The target is a bacterial protein of the TIGR04076 family. Its binding site lies mostly on beta strands and partly on neighbouring loops, and it mixes charged and hydrophobic side chains.

Target sequence: MEFSEEKVKAISQARGMKPVRVTLVEKIGVCPHEVGDNFLYHHPMFTPQGVCGVAAHSMMPFVQRSADGVPSWEKDNPAIYLIHCPSKKGTIWRIERAE

The binder is an antibody Fv, starting from this sequence: VH: EVQLVESGGGLVQPGGSLRLSCAASGFTYDYYVIHWVRQAPGKGLEWVASIDVLVKRISYADSVKGRFTISADTSKNTAYLQMNSLRAEDTAVYYCARYNFGPPGVPRPLRRYYYWGQGTLVTVSS VL: DIQMTQSPSSLSASVGDRVTITCRASQSKFASYAWYQQKPGKAPKLLIYSASNLYSGVPSRFSGSRSGTDFTLTISSLQPEDFATYYCQQYNFLTDTMTFGQGTKVEIK

Predicted structure:
Amino acid sequence: MEFSEEKVKAISQARGMKPVRVTLVEKIGVCPHEVGDNFLYHHPMFTPQGVCGVAAHSMMPFVQRSADGVPSWEKDNPAIYLIHCPSKKGTIWRIERAE
Amino acid sequence: EVQLVESGGGLVQPGGSLRLSCAASGFTYDYYVIHWVRQAPGKGLEWVASIDVLVKRISYADSVKGRFTISADTSKNTAYLQMNSLRAEDTAVYYCARYNFGPPGVPRPLRRYYYWGQGTLVTVSS
Amino acid sequence: DIQMTQSPSSLSASVGDRVTITCRASQSKFASYAWYQQKPGKAPKLLIYSASNLYSGVPSRFSGSRSGTDFTLTISSLQPEDFATYYCQQYNFLTDTMTFGQGTKVEIK
């Protein structure tokens, strides 16, 4: 069975879930992605195609929290999570829920 | 095929108002950002405002905060720039630009493109 | 507060010349960078995104590079259609704001 983007979107909409966008906003170390690259999670448990596996793994708890509308620790912008990918020097990703 | 068309420009007196429209056609994706960028005669490009229709985030340049309002009607594929309390220094060609989001490496013609309209002239003078 | 300082403001060159335009950002963290070409009476066209990536359909004679806060657009062998004004641009992901350099006019010698 193949989960297309359209199928995952339909499942998420049927459950009243809002999509979550993740964006690479800083490269400190080496990464296959470019700053500004972004991916859309229609459901937190279904990783969008093409996102780096290390980044996706480290972001997953916070994609879930974002999808549930839980505010982040960012005092000035609690709608946004900033998460460090755990590779050596790493990268920073912005996580935010659709409105 | 893919087009952005600005409209609503014209001649207006200082203190007046205009509403610019940016109508999009040929786009197939729901998640994008619209930017308004202006260019005064003989001058460089100046960013004015942005709206991200997915997360409903709006940003303004300091020069227009409190006077300009950006909005979008996704059902009409149109973004708007409401310009109030216009000043002579607001005289410019106003461009709308659209950035489509999509995952990297996915071959889709419209996912990673930046598109610009042709611009609409706003002249603010007595 | 982020500023983009672009140089030179203008240059004269001949077809076949190598042309280099530089842009310096006051801060480079949490930002992406692009280069645009604009001809008179036309909308800008994207050439380079993410500092060094060639946009689709842009000829390979255009290239971008970055060293710290310094960004360079290079045209390896100038063509007649390359006479235009060029702008660097920063997008700031912390403020969601955009800043353009003041432009570089490339003129025929």

Everything said here about binding, structures and outcomes alike, comes from computational prediction rather than measurement. Binder residues are labelled heavy or light, and numbering is sequential along each chain. Each trial makes substitutions in the parent, the best design so far.

Q: Heavy R57 forms a salt bridge with target E96 while lying near the like charges of target R21 and R94. Heavy F101 rests on target R21 and N38. In what direction, if any, would heavy R57P/F101Y move binding?

A: Sharply downward, by prediction. No reliable pose emerges, so the new contacts are unknown. Proline removes the charge and may distort CDR-H2, but its effect cannot be separated from the tyrosine's.

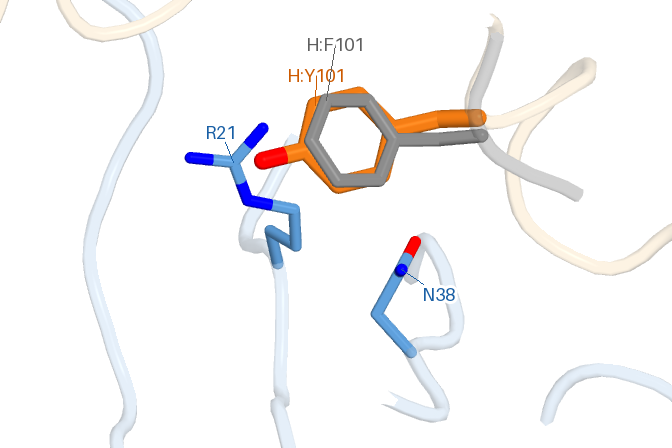
Heavy F101Y is overlaid on the parent's pose beside target R21 and N38, with the old side chain gray, the new one orange and target residues blue. Here and below, any dashes link polar atoms that lie close in one sampled model; the text counts only contacts that most of the models share.

Q: In CDR-H2, heavy L54 lies against target R21 and A98 and shares a backbone hydrogen bond with target E99, which heavy K56 also touches. What happens to affinity when heavy L54D/K56G is introduced?

A: Predicted affinity falls steeply, and the binder has no dependable placement. Aspartate may be costly to bury where leucine fits, and glycine may loosen the loop.

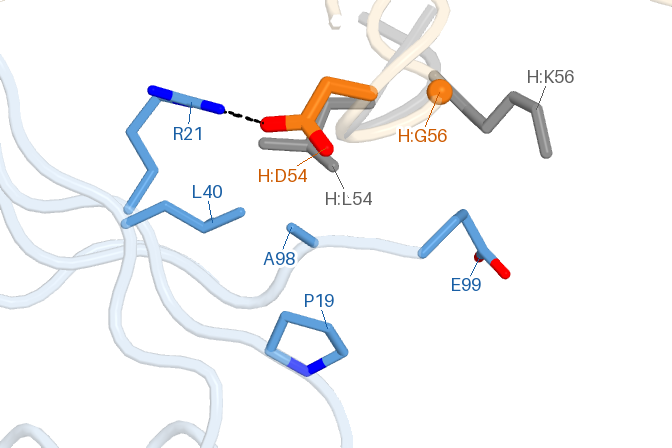
Heavy L54D/K56G is shown with target P19, R21, L40, A98 and E99.

Q: Heavy L54 sits on target R21 and A98, and light D96 in CDR-L3 forms a salt bridge with target R94. Would the heavy L54I/light D96E variant bind weaker than the parent, or stronger?

A: Much weaker, the prediction says, with no convincing pose. Both substitutions conserve chemistry, so shape may matter: isoleucine branches closer to the backbone, and glutamate holds its charge farther out.

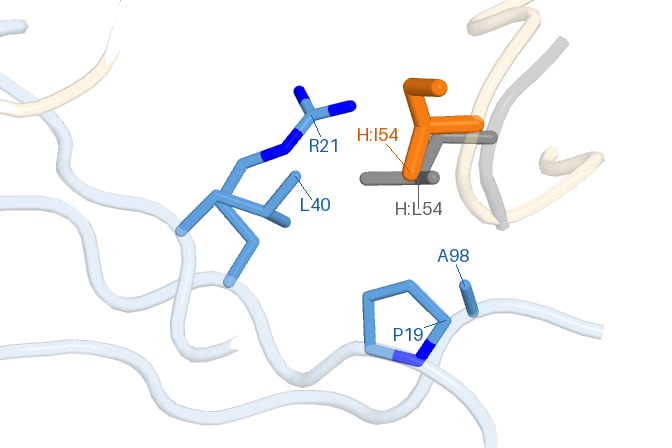
Heavy L54I is shown with target P19, R21, L40 and A98.

Q: Light S50 in CDR-L2 touches target E34 and hydrogen-bonds to the backbone of target V35, while heavy L54 meets target R21 and A98. What does heavy L54M/light S50G do to affinity?

A: Raises it, as modelled, and this variant becomes the parent. Heavy M54 keeps the leucine's contacts and adds target P19, V20 and L40. Light G50 only grazes target E34, the pose shifts, and heavy R112 loses its salt bridge with target D37. The flexible methionine's wider reach may outweigh those losses, though the glycine could also help by allowing the shift.

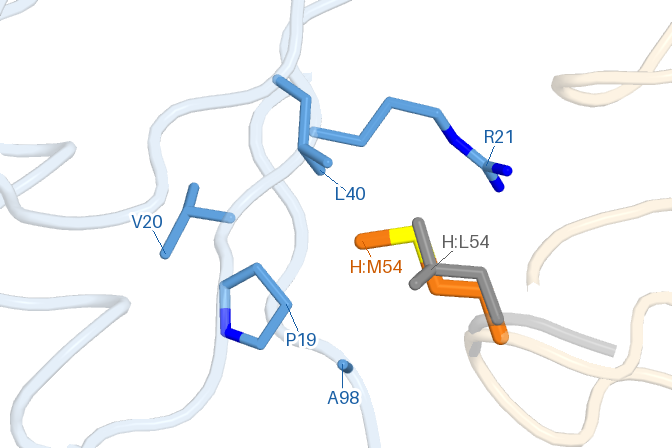
Heavy L54M is shown with target P19, V20, R21, L40 and A98.

Q: Heavy F101 in CDR-H3 covers target R21 and N38, and light D96 pairs with target R94. In what direction, if any, would heavy F101V/light D96N move binding?

A: Downward, in the prediction. Heavy V101 reaches only target R21, and light N96 holds target R94 by a hydrogen bond instead of a salt bridge. Elsewhere, light N53 gains contact with target E34, and heavy D52 comes near the like charge of target E96. Reduced packing and poorer charge pairing could both contribute.

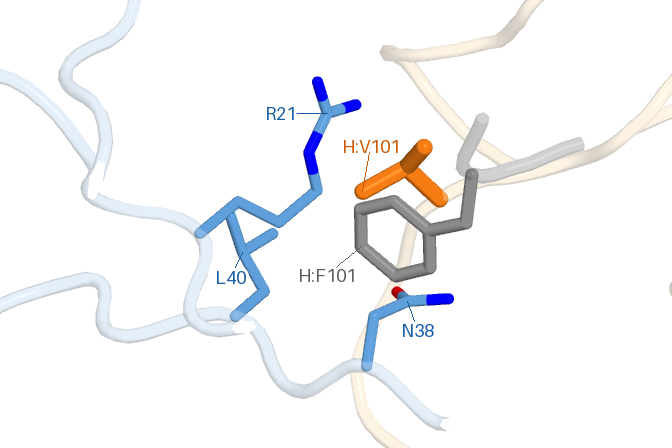
Heavy F101V is shown with target R21, N38 and L40.

Q: Heavy R57 bridges to target E96, and heavy F101 leans on target R21 and N38. What happens to affinity with heavy R57Q/F101V?

A: Computed affinity falls a long way. Heavy Q57 makes no lasting contact and heavy V101 only brushes target R21 and N38, although heavy R112 gains packing and a hydrogen bond at target G36. The drop exceeds that of the previous trial, which shares the valine, suggesting that the arginine's salt bridge matters.

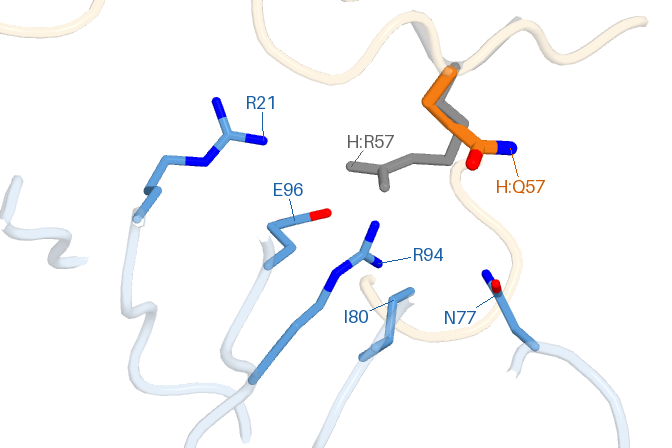
Heavy R57Q is shown with target R21, N77, I80, R94 and E96.

Q: Heavy D52 in CDR-H2 forms a salt bridge with target R21. Light F30 in CDR-L1 nestles against target V25, E26 and I92, and its backbone hydrogen-bonds to that glutamate. Would heavy D52E/light F30Y bind weaker than the parent, or stronger?

A: Far weaker, by prediction, and no trustworthy pose is found. A longer acid might not fit beside target R21, but this trial alone cannot assign the loss.

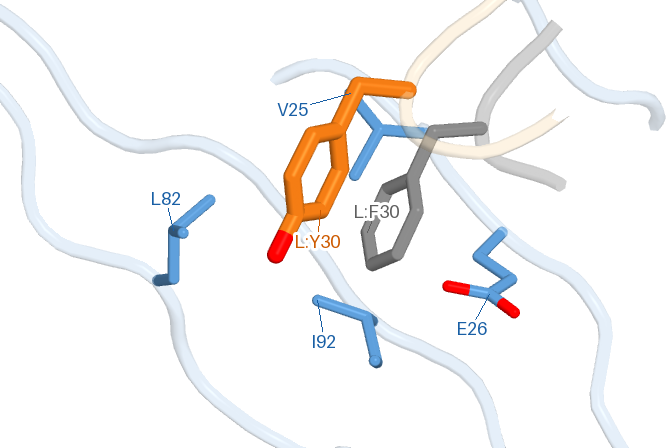
Light F30Y is shown with target V25, E26, L82 and I92.

Q: Light K29 just skims target E26, while light F30 lies on target V25, E26 and I92. What does light K29I/F30Y do to affinity?

A: Lowers it, as computed. Light I29 still skims target E26, and light Y30 keeps the phenylalanine's contacts, so the contacts do not explain the decline.

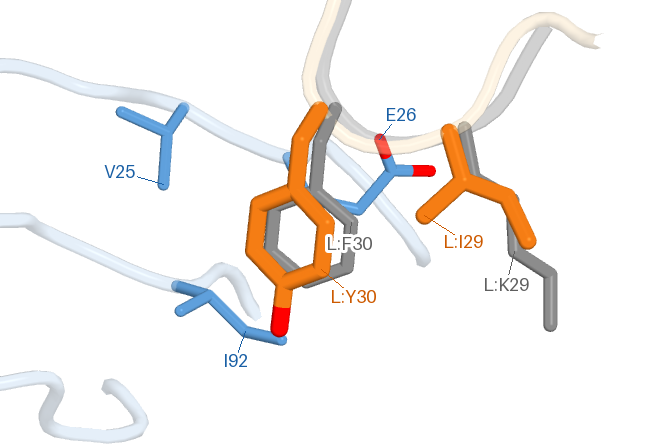
Light K29I/F30Y is shown with target V25, E26 and I92.

Q: Heavy M54 spans target P19, V20, R21, L40 and A98, and heavy F101 touches target R21 and N38. In what direction, if any, would heavy M54D/F101L move binding?

A: Steeply downward, as modelled, leaving no credible pose. Both variants with aspartate at heavy 54 fare badly, consistent with a largely nonpolar patch disfavoring a short acid. Losing the ring at heavy 101 may add to the cost.

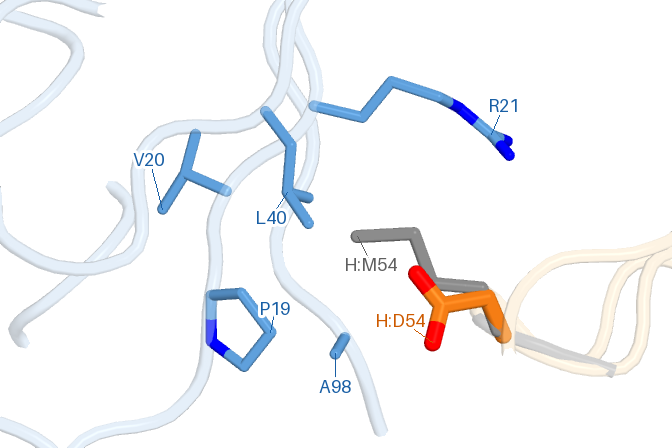
Heavy M54D is overlaid on the parent's pose beside target P19, V20, R21, L40 and A98.

Q: Heavy D52 pairs with target R21, and light D96 with target R94. What happens to affinity when heavy D52E/light D96N is introduced?

A: Expected affinity falls sharply, and the binder's position becomes uncertain. Lengthening one acid and neutralizing the other may upset both salt bridges. Heavy D52E has now accompanied a large loss with two different partners, hinting that length matters there.

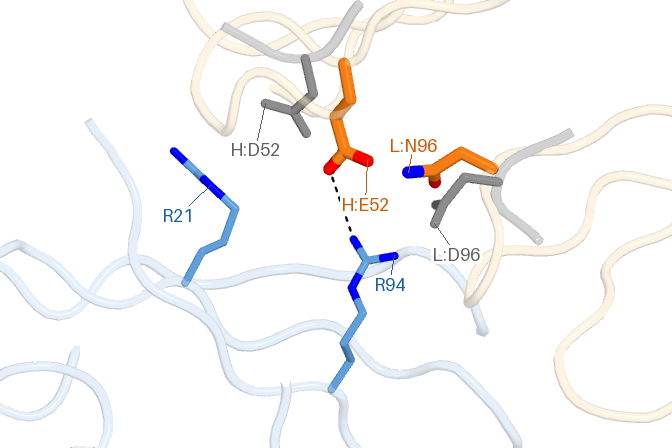
Heavy D52E/light D96N is shown with target R21 and R94.

Q: Heavy R57 holds target E96 by charge, and light F30 rests on target V25, E26 and I92. Would heavy R57I/light F30L bind weaker than the parent, or stronger?

A: It is predicted to bind far more weakly, with no pose reliable enough to inspect. Isoleucine, like proline and glutamine, cannot replace the salt bridge, and leucine may cover the light chain's patch less well than a ring.

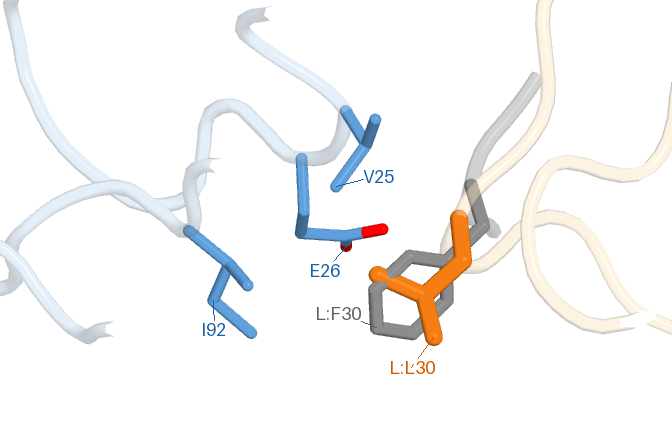
Light F30L is shown with target V25, E26 and I92.

Q: Heavy K56 lies along target E99, and light F30 contacts target V25, E26 and I92. What does heavy K56G/light F30Y do to affinity?

A: Nothing meaningful; predicted affinity holds steady, and the parent is kept. Heavy G56 hardly reaches target E99, while light Y30 preserves the old ring's contacts. Both substitutions seem tolerated, unless their effects cancel.

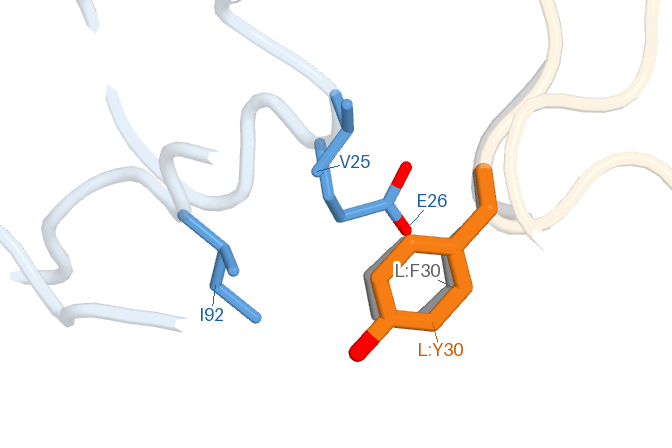
Light F30Y is shown beside target V25, E26 and I92.

Q: Heavy V55 sits against target E96, and heavy K56 against target E99. In what direction, if any, would heavy V55D/K56N move binding?

A: Strongly downward, by computation, and no dependable pose appears. Repulsion is a plausible cause, since the pair adds a negative charge and removes a positive one beside two target glutamates.

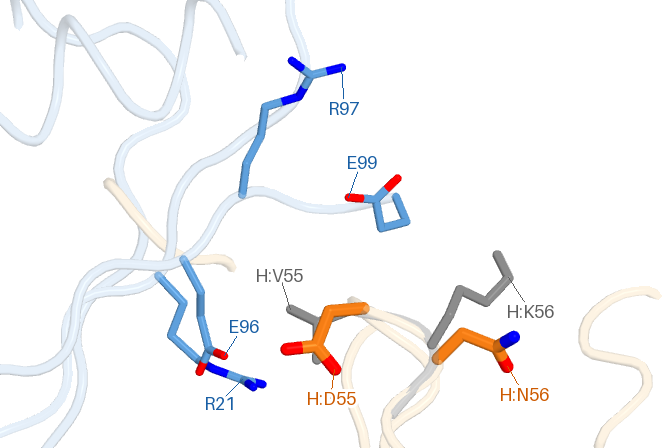
Heavy V55D/K56N is overlaid on the parent's pose beside target R21, E96, R97 and E99.

Q: Heavy K56 touches target E99, and light D96 forms its salt bridge with target R94. What happens to affinity with heavy K56G/light D96Y?

A: Modelled affinity falls greatly. Heavy G56 only grazes target E99, light Y96 makes glancing contact with target N77, I80 and R94, and heavy D52 nears the like charge of target E96. Since heavy K56G appears tolerated alongside light F30Y, trading the salt bridge for a bulky ring is the likelier cause.

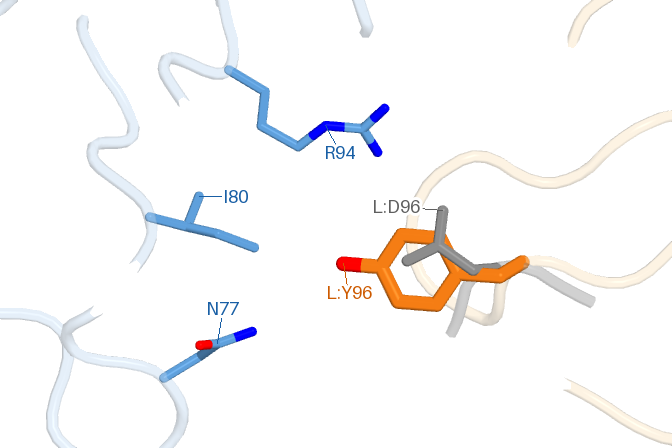
Light D96Y is shown with target N77, I80 and R94.

Q: Light F93 in CDR-L3 covers target T23, V25, V35 and G36, and its backbone hydrogen-bonds to target R94. Light F30 covers target V25, E26 and I92. Would light F30W/F93K bind weaker than the parent, or stronger?

A: Much weaker, as predicted, with no convincing placement. Lysine would bring a charge onto a mostly nonpolar surface, and tryptophan may be too large next door.

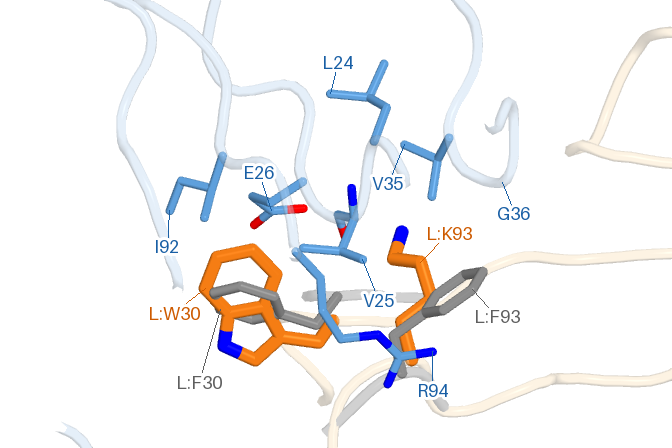
Light F30W/F93K is overlaid on the parent's pose beside target V25, E26, V35, G36, I92 and R94.

Q: Heavy G102 in CDR-H3 has no persistent target contact, and light F30 lies against target V25, E26 and I92. What does heavy G102F/light F30Y do to affinity?

A: Raises it, by prediction, and this variant becomes the parent. Heavy F102 settles on target R21, N38, F39 and L40, while light Y30 keeps the existing contacts. Heavy Y31 loses touch with target P19, and heavy M54 with target L40. A ring filling unused space is a plausible reason, since earlier variants with light F30Y show no gain, but neither substitution is tested alone.

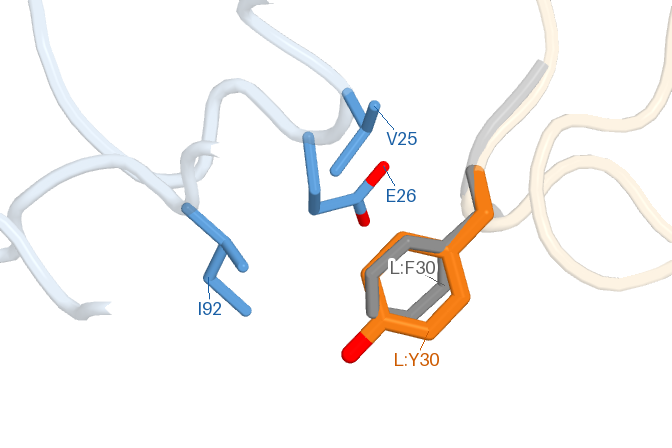
Light F30Y is shown against target V25, E26 and I92.

Q: Heavy D52 bridges to target R21, and light F93 rests on target T23, V25, V35 and G36. In what direction, if any, would heavy D52Y/light F93Y move binding?

A: Far downward, as computed, with no reliable pose. Tyrosine at heavy 52 removes the charge and may crowd target R21, while the added hydroxyl at light 93 may fit poorly.

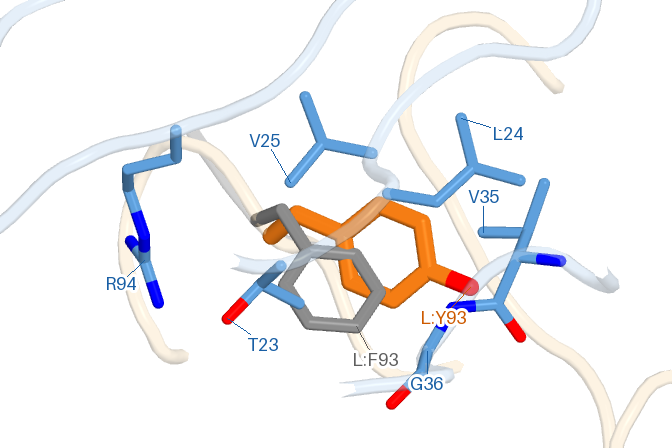
Light F93Y is overlaid on the parent's pose beside target T23, V25, V35, G36 and R94.

The best design carries heavy L54M/G102F and light F30Y/S50G. It is predicted to bind better than the start, with moderate confidence in its interface, where heavy R112 again forms a salt bridge with target D37.

Final sequence: VH: EVQLVESGGGLVQPGGSLRLSCAASGFTYDYYVIHWVRQAPGKGLEWVASIDVMVKRISYADSVKGRFTISADTSKNTAYLQMNSLRAEDTAVYYCARYNFFPPGVPRPLRRYYYWGQGTLVTVSS VL: DIQMTQSPSSLSASVGDRVTITCRASQSKYASYAWYQQKPGKAPKLLIYGASNLYSGVPSRFSGSRSGTDFTLTISSLQPEDFATYYCQQYNFLTDTMTFGQGTKVEIK

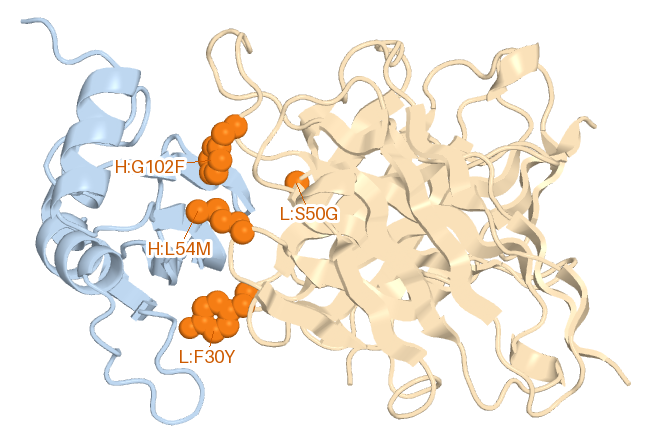
The final complex is shown with the target pale blue, the binder pale orange and the side chains that differ from the start as orange spheres.

Against this target, the predictions favor matched charges: heavy D52 for target R21, heavy R57 for target E96 and light D96 for target R94. Every variant altering one of these fares worse, even when aspartate merely becomes glutamate, although substitutions always come in pairs and individual roles remain inferences.

Around those salt bridges, the predictions favor broad hydrophobic contact. That means flexible methionine at heavy 54, phenylalanines at heavy 101 and 102 over target R21 and N38, phenylalanine at light 93, and phenylalanine or tyrosine at light 30 beside target V25. Heavy 56 and light 50 appear able to accept glycine. The predictions argue against acids at heavy 54 or 55, lysine at light 93, smaller side chains at heavy 101, and lengthening or neutralizing the charged anchors.